Biochemist: The site mixes oily leucines with charged lysines and flexible loops. How does a nanobody cover the greasy parts without burying a charge it cannot pair? Our target is a teleost fish protein with a cytosolic fatty-acid binding domain.

Target sequence: MGGGEGCEYLNRVRSPRTLLCPACLGTAQALSSPSLVLHSQHTMAFSGKWETESQEGYEEFCKLLGIPDDIIEKGRNYKLITEVVQNGEEFTWTQVYPTNKTVSNKFVIGQECDMETIGGKKFKATVTMEGGKLSTSFPKYHHTSEISGGKLIEISTTGSVVLKRTSKKI

Starting nanobody: QVQLVESGGGLVQPGRSLRLSCAASGYTEDIYRMAWYRQAPGKQRELVASILVDIFEYYADSVKGRFTISRDNGKNTVYLQMNSLKPEDTAVYYCNVNPGDYWGQGTQVTVSS

Predicted starting complex, target first:
Amino acid sequence: MGGGEGCEYLNRVRSPRTLLCPACLGTAQALSSPSLVLHSQHTMAFSGKWETESQEGYEEFCKLLGIPDDIIEKGRNYKLITEVVQNGEEFTWTQVYPTNKTVSNKFVIGQECDMETIGGKKFKATVTMEGGKLSTSFPKYHHTSEISGGKLIEISTTGSVVLKRTSKKI
Amino acid sequence: QVQLVESGGGLVQPGRSLRLSCAASGYTEDIYRMAWYRQAPGKQRELVASILVDIFEYYADSVKGRFTISRDNGKNTVYLQMNSLKPEDTAVYYCNVNPGDYWGQGTQVTVSS
């Protein structure tokens, strides 16, 4: 039992293929063209080290997975570190968990890419970018990421359930 | 006329592996959640593993690192790979799908010397 650890706690065993949290997978994939606009905020706006400071809708999203209430409570204050390196349309998006487990995904805007969850689940996704907002969609799941007020805002939606994660730059 | 058929249960020695399958037929809606539950004699049914929208996985603490849930791409079949089985994994394993909250009849897993 690792108090305060959300998705990572729900899958604390050290197998990389057992862990998934909707918020952890909801890290957007997105891109813009590296068209030599080297000083544009859009070409580097996501770059940085981001620490989760709040999550809205966490409990409802976990209930969709069937996670027991006691496990949900233990994960309520989980802090995920997200490290992003953006070079134009090319992104390296790394999630660092409190237990030192990491998952890193590289993607290019508009191109179908192979992605991997912290639990080792592989999937294909295409990330798009419009107005500085990254998005990706699956048949029943949608995710966006954007920078707003100097914070990384991630929104994961499935059905009527919305999970919003706000992260501060560190 | 939704029908869930579990298979792959049996009697095995501790430390061995089993793979459970659950095929859903007659389902006309997109399945967004598939899960495995288990119930040992005299105990309440407990969630073992689930997969949501083919992406998000959950595992009970007692099976993390040993069990893996998966789904065929585009098919209504869910699997549970159970490695390093222990006697405490002995139970009837049930498949559950949503929407609709449909349940299979279960398949017995017995881990014994």
């Amino acid at each position: 039992m690792g108090g305060g650890e959300g998705c990572e706690y729900l899958n604390r065993v050290r197998s990389p293929r057992t862990l998934l949290c909707p918020a952890c997978l909801g890290t957007a994939q997105a891109l813009s063209s590296p068209s030599l606009v080297l000083h544009s905020q859009h070409t580097m706006a996501f770059s940085g080290k981001w620490e989760t400071e709040s999550q809205e809708g966490y409990e409802e999203f976990c209930k969709l997975l069937g996670i027991p209430d006691d496990i949900i409570e233990k994960g309520r204050n989980y802090k995920l570190i997200t490290e992003v390196v953006q070079n134009g349309e090319e992104f390296t998006w790394t999630q660092v968990y409190p237990t030192n487990k990491t998952v890193s995904n590289k993607f290019v805007i508009g191109q179908e890419c192979d992605m991997e969850t912290i639990g080792g689940k592989k999937f294909k996704a295409t990330v798009t970018m419009e107005g500085g907002k990254l998005s990706t969609s699956f048949p029943k799941y949608h995710h966006t990421s954007e920078i707003s007020g100097g914070k990384l805002i991630e929104i994961s939606t499935t059905g009527s359930v919305v999970l919003k994660r706000t992260s501060k730059k560190i | 006329q939704v029908q869930l058929v579990e298979s792959g249960g049996g009697l095995v020695q501790p430390g061995r592996s089993l793979r459970l399958s659950c095929a859903a037929s007659g389902y006309t809606e997109d399945i967004y959640r598939m899960a495995w539950y288990r119930q040992a004699p005299g105990k309440q049914r407990e969630l073992v593993a689930s997969i949501l929208v083919d992406i998000f996985e959950y595992y009970a603490d007692s099976v993390k690192g040993r069990f893996t849930i998966s789904r065929d791409n585009g098919k209504n079949t869910v699997y549970l790979q159970m490695n390093s089985l222990k006697p405490e994994d002995t139970a009837v394993y049930y498949c559950n799908v949503n929407p609709g909250d449909y349940w299979g009849q279960g398949t017995q897993v017995t881990v014994s010397s």

Structural biologist: We can compare swaps in the nanobody, each step against the best design so far, the template. Every structure and binding verdict here is computed, not measured. Numbering runs sequentially along each chain, without an antibody scheme.

Biochemist: Take S50L+V53E, both in the CDR2 loop. Ser50 hydrogen-bonds to the backbone of target Leu65, and Val53 rests on target Lys140 and Tyr141.

Structural biologist: Predicted affinity is far lower, with no reliable pose. Leucine cannot make serine's hydrogen bond, and glutamate puts charge on a packing surface. Either could be responsible.

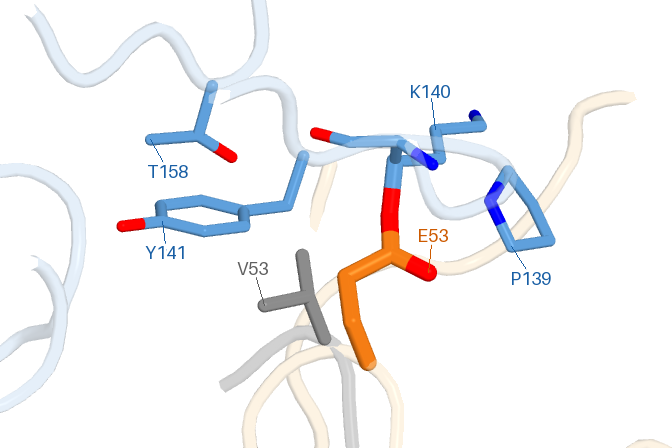
V53E near target Pro139, Lys140, Tyr141 and Thr158, with the old side chain gray, the new one orange and target residues blue. These views use one predicted model apiece and draw its polar contacts as dashes; the discussion ignores those that don't recur across predictions.

Biochemist: What about L52H+E57D? In CDR2, Leu52 lies against target Leu64 and Leu65, and Glu57 against target Leu20.

Structural biologist: The pair is predicted to weaken binding sharply, and the placement becomes uncertain. Polar histidine may suit those leucines poorly, though the shortened acid could contribute.

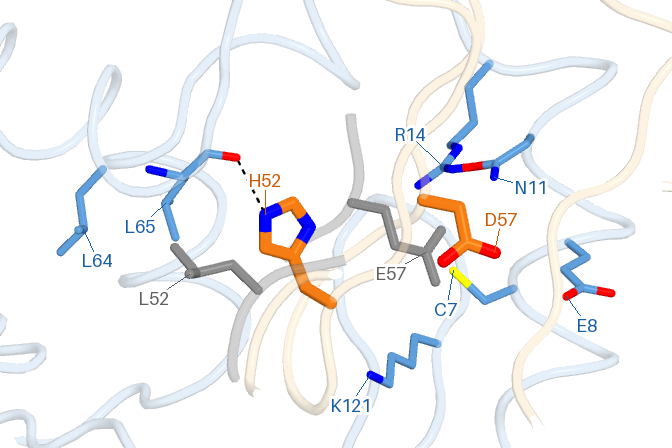
L52H+E57D with target Glu8, Asn11, Leu64, Leu65 and Lys121.

Biochemist: And E57L, replacing that acid beside target Leu20?

Structural biologist: Predicted affinity is about the same, so the template stays. Leu57 packs against target Lys121, and binder Ile55 gains contact with target Tyr141. The acid appears dispensable.

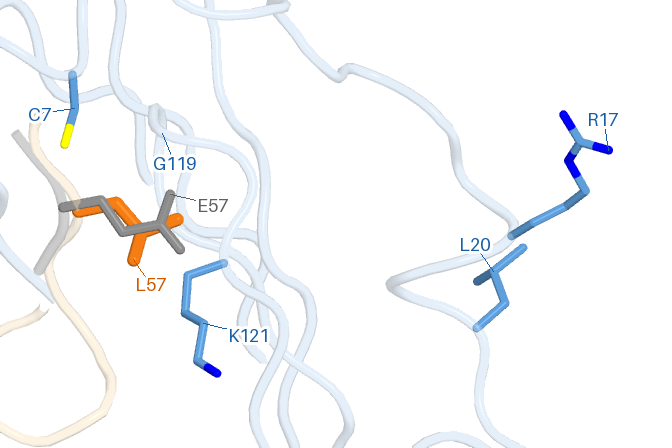
E57L with target Arg17, Leu20 and Lys121.

Biochemist: How does I55L+F56Y fare? In CDR2, Ile55 touches target Leu25 and Phe138, while Phe56 nestles among target Leu20, Cys21, Pro22, Leu25 and Tyr141.

Structural biologist: The predicted effect is strongly negative, without a trustworthy pose. Moving a branch and adding a hydroxyl look mild, but a snug, oily patch may reject one or both.

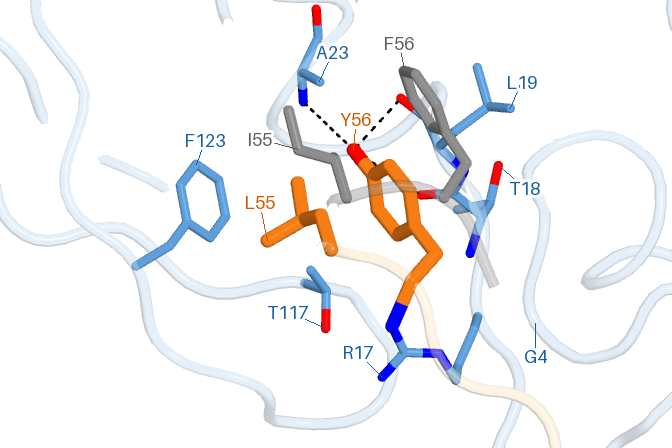
I55L+F56Y with target Arg17, Leu19, Ala23 and Phe123.

Biochemist: Then F56L, replacing the ring that touches target Pro22, Tyr141 and their neighbors?

Structural biologist: It is predicted to weaken binding, and the pose is doubtful. Leucine is still hydrophobic, so I infer that the ring's size or flat shape matters.

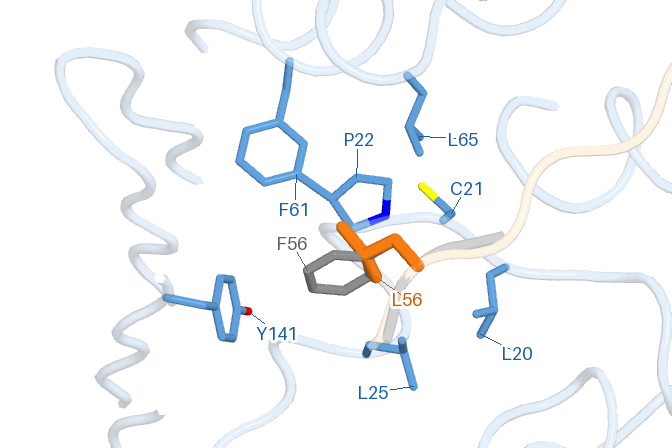
F56L laid onto the template's pose, with target Leu20, Pro22, Leu25, Phe61, Leu65 and Tyr141.

Biochemist: What does Y59M do? Tyr59, in CDR2, hydrogen-bonds through its backbone to target Asn11.

Structural biologist: The predicted effect is neutral. The nanobody adopts a different pose, where Met59 has no lasting target contact. That hydrogen bond seems inessential, and we keep the template.

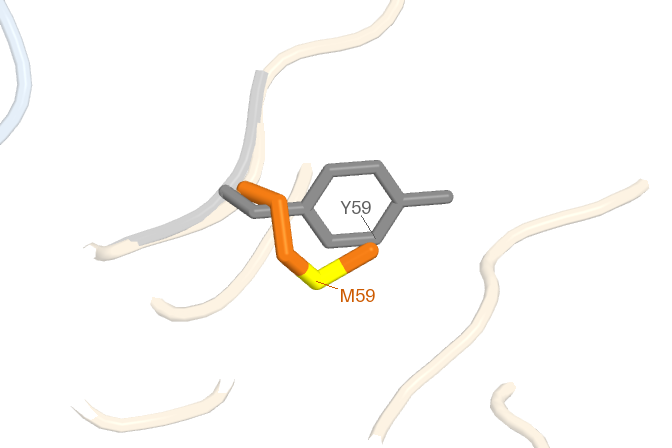
Y59M, with the old binder laid onto the new pose and no target residue close enough to draw.

Biochemist: And E57T, at the glutamate lying on target Leu20?

Structural biologist: Predicted affinity hardly moves. Thr57 grazes target Glu8, and binder Phe56 loses contact with target Cys21. A small polar residue seems tolerated but offers no advantage.

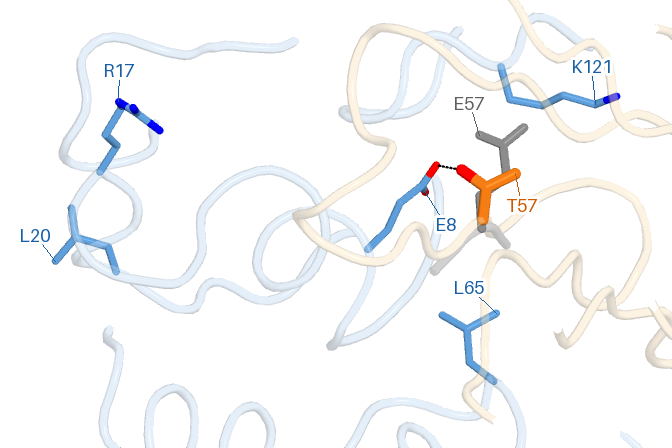
E57T with target Glu8, Arg17, Leu20 and Lys121.

Biochemist: Consider S50F+E57I. Ser50 bonds to the backbone of target Leu65, and Glu57 meets target Leu20.

Structural biologist: Together they are predicted to weaken binding greatly, leaving no dependable pose. I suspect the ring crowds a space suited to serine, but this step cannot separate the swaps.

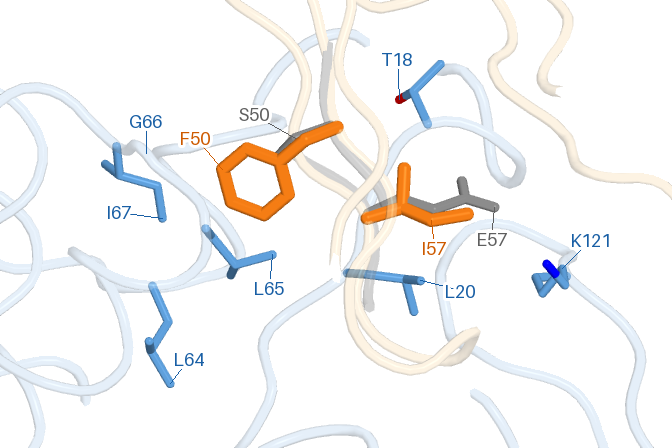
S50F+E57I laid onto the template's pose, with target Leu20, Leu65, Gly66 and Lys121.

Biochemist: What happens with V53G+I55K? Val53 contacts target Lys140 and Tyr141, and Ile55 contacts target Leu25 and Phe138.

Structural biologist: Predicted affinity is much lower, and the model cannot place the nanobody convincingly. Glycine removes packing and loosens the loop, while lysine brings charge to an oily spot. Both are plausible causes.

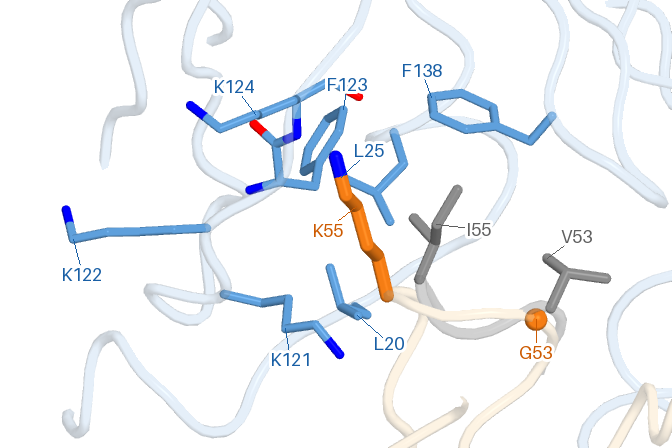
V53G+I55K laid onto the template's pose, with target Leu25, Lys121, Phe123 and Phe138.

Biochemist: And R33Q+S50Y? Arg33, in CDR1, hydrogen-bonds to the backbone of target Leu64 and Leu65, and Ser50 to that of Leu65.

Structural biologist: The predicted effect is heavily negative, with the pose unresolved. Both swaps alter the partners of that backbone. Every bulky replacement for Ser50 so far accompanies a large loss, though always alongside another swap.

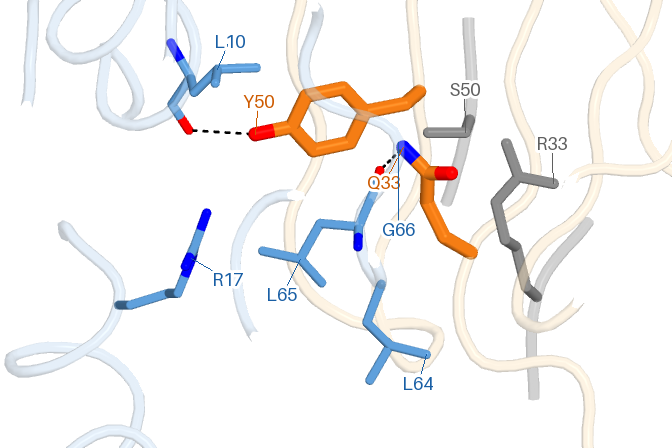
R33Q+S50Y with target Leu64, Leu65 and Gly66.

Biochemist: What about E57I alone, where the glutamate touches target Leu20?

Structural biologist: This is predicted to strengthen binding, and it becomes the template. Ile57 leans on target Lys121, and binder Ile55 picks up target Tyr141. Leucine makes those same contacts without a gain, so they don't explain the difference. We can now attribute the loss with S50F+E57I to Phe50.

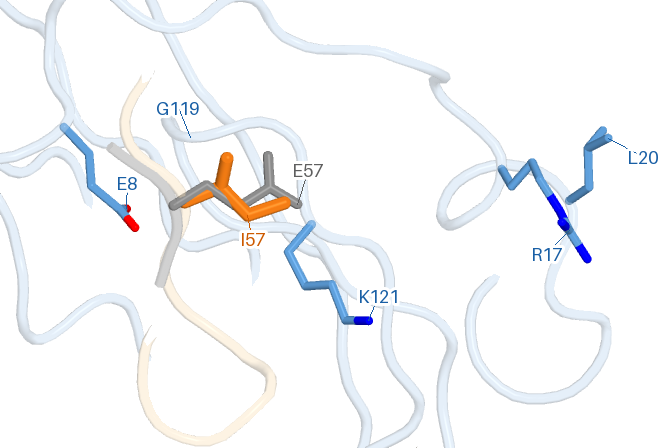
E57I with target Glu8, Arg17, Leu20 and Lys121.

Biochemist: Now Y32L+R33N, in CDR1. Tyr32 rests on target Lys140. Arg33 bonds to the backbone of target Leu64 and Leu65 and packs against the latter.

Structural biologist: Predicted affinity is higher, and both swaps join Ile57 in the template. The pose shifts, and binder Tyr58 leaves target Pro68. Leu32 retains the lysine contact, while Asn33 bonds to the Leu64 backbone and packs on both leucines. Smaller side chains may let the loop settle closer, but neither swap earns separate credit.

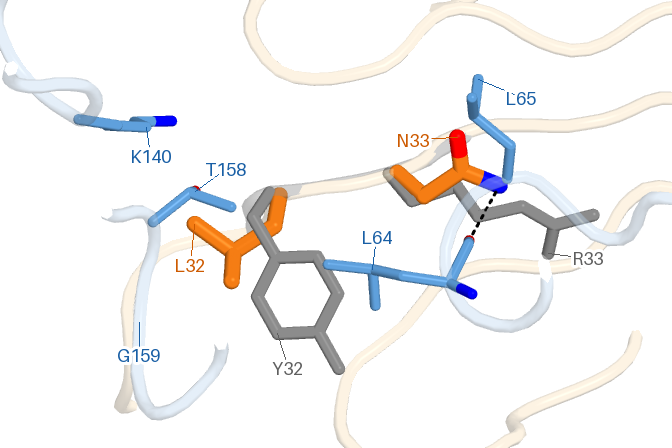
Y32L+R33N, with the old binder laid onto the new pose, near target Leu64, Leu65, Lys140 and Thr158.

Biochemist: How about I57R? In this template, Ile57 only brushes target Lys121.

Structural biologist: The predicted effect is markedly negative. Arg57 lies against that lysine, and like charges may repel. As the pose shifts, binder Ile31 loses its backbone bond to target Lys140, and binder Asn33 lets go of target Leu64. New contacts from binder Leu32 and Asn98 to Leu64 apparently cannot compensate.

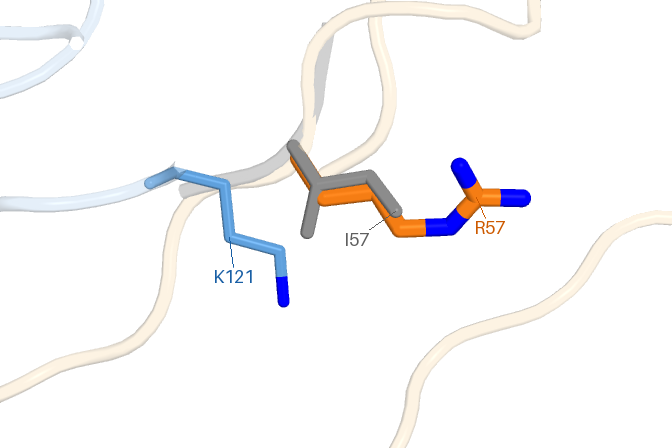
I57R, with the old binder laid onto the new pose, beside target Lys121.

Biochemist: And F56I+Y59F? Phe56 now sits against target Phe61, Leu65 and Tyr141, while Tyr59 has no stable partner.

Structural biologist: Predicted affinity is lower. Ile56 keeps the same three neighbors and Phe59 remains unengaged, but the pose moves and binder Ile55 loses target Tyr141. Given F56L, the missing ring is the likelier cause, although this step doesn't isolate it.

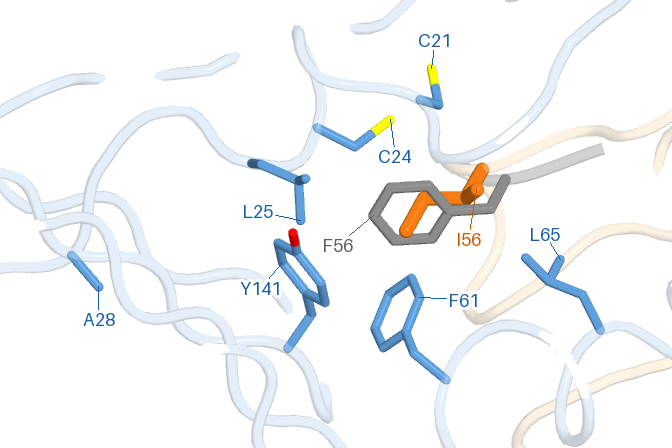
F56I with target Leu25, Phe61, Leu65 and Tyr141.

Biochemist: What of D54E+I57E? Asp54, in CDR2, makes a backbone hydrogen bond to target Lys121, which Ile57 touches lightly.

Structural biologist: Predicted affinity is essentially unchanged. In a shifted pose, Glu57 packs against the lysine and forms a salt bridge, while Glu54 scarcely reaches it. One interaction may simply replace another.

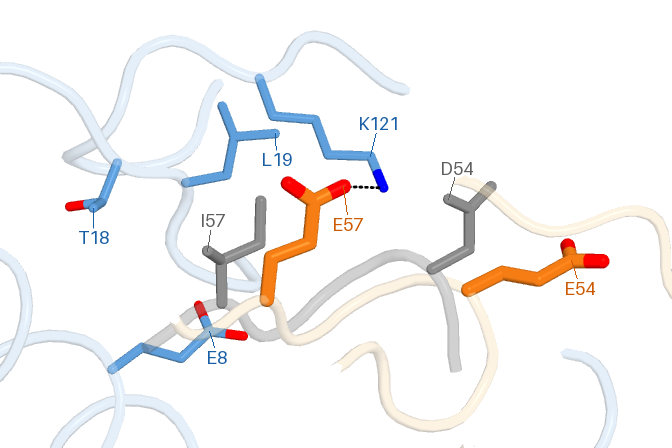
D54E+I57E with target Glu8, Thr18, Leu19 and Lys121.

Biochemist: And I57E by itself, at that light contact with target Lys121?

Structural biologist: The predicted effect is neutral, so Ile57 stays. The pose shifts, the salt bridge forms, and binder Lys64 hydrogen-bonds to target Asn11. Pairing charges costs them water, which may cancel the benefit. Evidently D54E adds little either way.

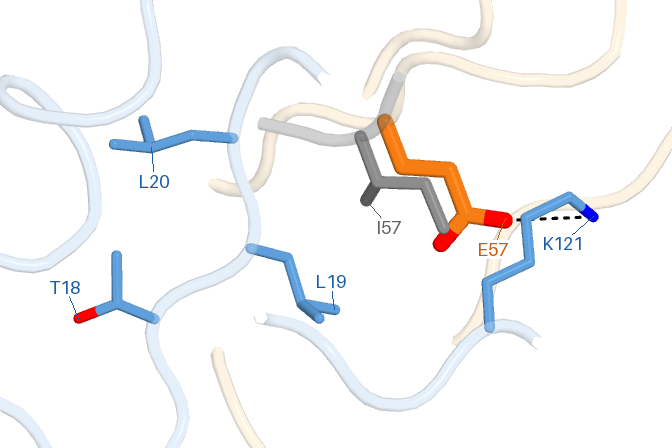
I57E with target Thr18, Leu19, Leu20 and Lys121.

Biochemist: What does I51N+G100S do? Ile51, in CDR2, skims target Lys121, and Gly100, in CDR3, has no persistent contact.

Structural biologist: The pair is predicted to strengthen binding and enters the template. Neither new residue touches the target steadily, so the effect is probably indirect, and I cannot divide the credit. The pose shifts: binder Glu29 gains a backbone bond to target Lys140, Leu32 packs on target Leu64, and Asn98 bonds to that leucine's backbone. Binder Arg71 also moves away from Lys140, perhaps easing repulsion. Binder Asp30 loses its contact with Lys140, and Ile55 with target Tyr141.

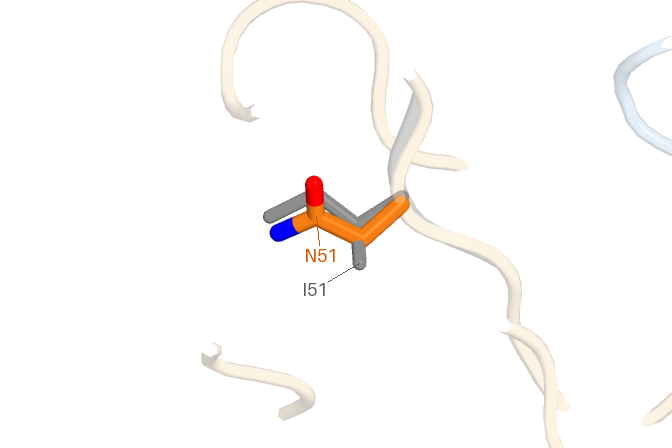
I51N, with the old binder laid onto the new pose and no target residue near enough to show.

Biochemist: Which design comes out best overall?

Structural biologist: The one carrying Y32L+R33N+I51N+E57I+G100S. Its predicted affinity is far higher than the starting nanobody's, and its interface is modelled with confidence.

Final nanobody: QVQLVESGGGLVQPGRSLRLSCAASGYTEDILNMAWYRQAPGKQRELVASNLVDIFIYYADSVKGRFTISRDNGKNTVYLQMNSLKPEDTAVYYCNVNPSDYWGQGTQVTVSS

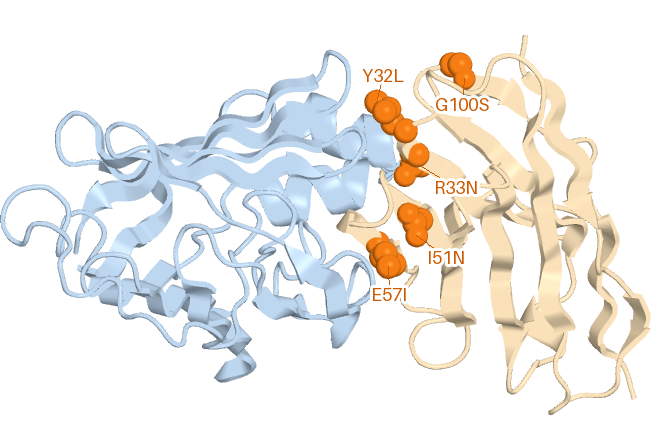
The whole final complex, with the target pale blue, the binder pale orange and side chains that differ from the start as orange spheres.

Biochemist: So what does this target want from a binder?

Structural biologist: The predictions favor hydrophobic cover for its helical Phe61, Leu64 and Leu65, with small polar groups meeting the backbone there. On the binder, Leu52 covers all three, and aromatic Phe56 spans target Leu19, Leu20, Phe61, Leu65 and Tyr141. Binder Ser50 bonds to the Leu65 backbone, and Asn33 and Asn98 to that of Leu64.

Around this center, the favored design uses aliphatic side chains: Leu32 against target Leu64, Lys140 and Thr158, Val53 against target Lys140 and Tyr141, and Ile55 against target Phe138. The backbones of binder Glu29 and Ile31 hold Lys140, binder Asp54 pairs with target Lys121, and binder Tyr58 bonds to target Asn11.

The predictions argue against bulk at binder position 50, losing the ring at 56, and arginine at 57, where isoleucine is favored although glutamate does about as well in the later template. Charged or polar swaps at 52, 53 and 55 also look risky, but that evidence comes only from paired swaps.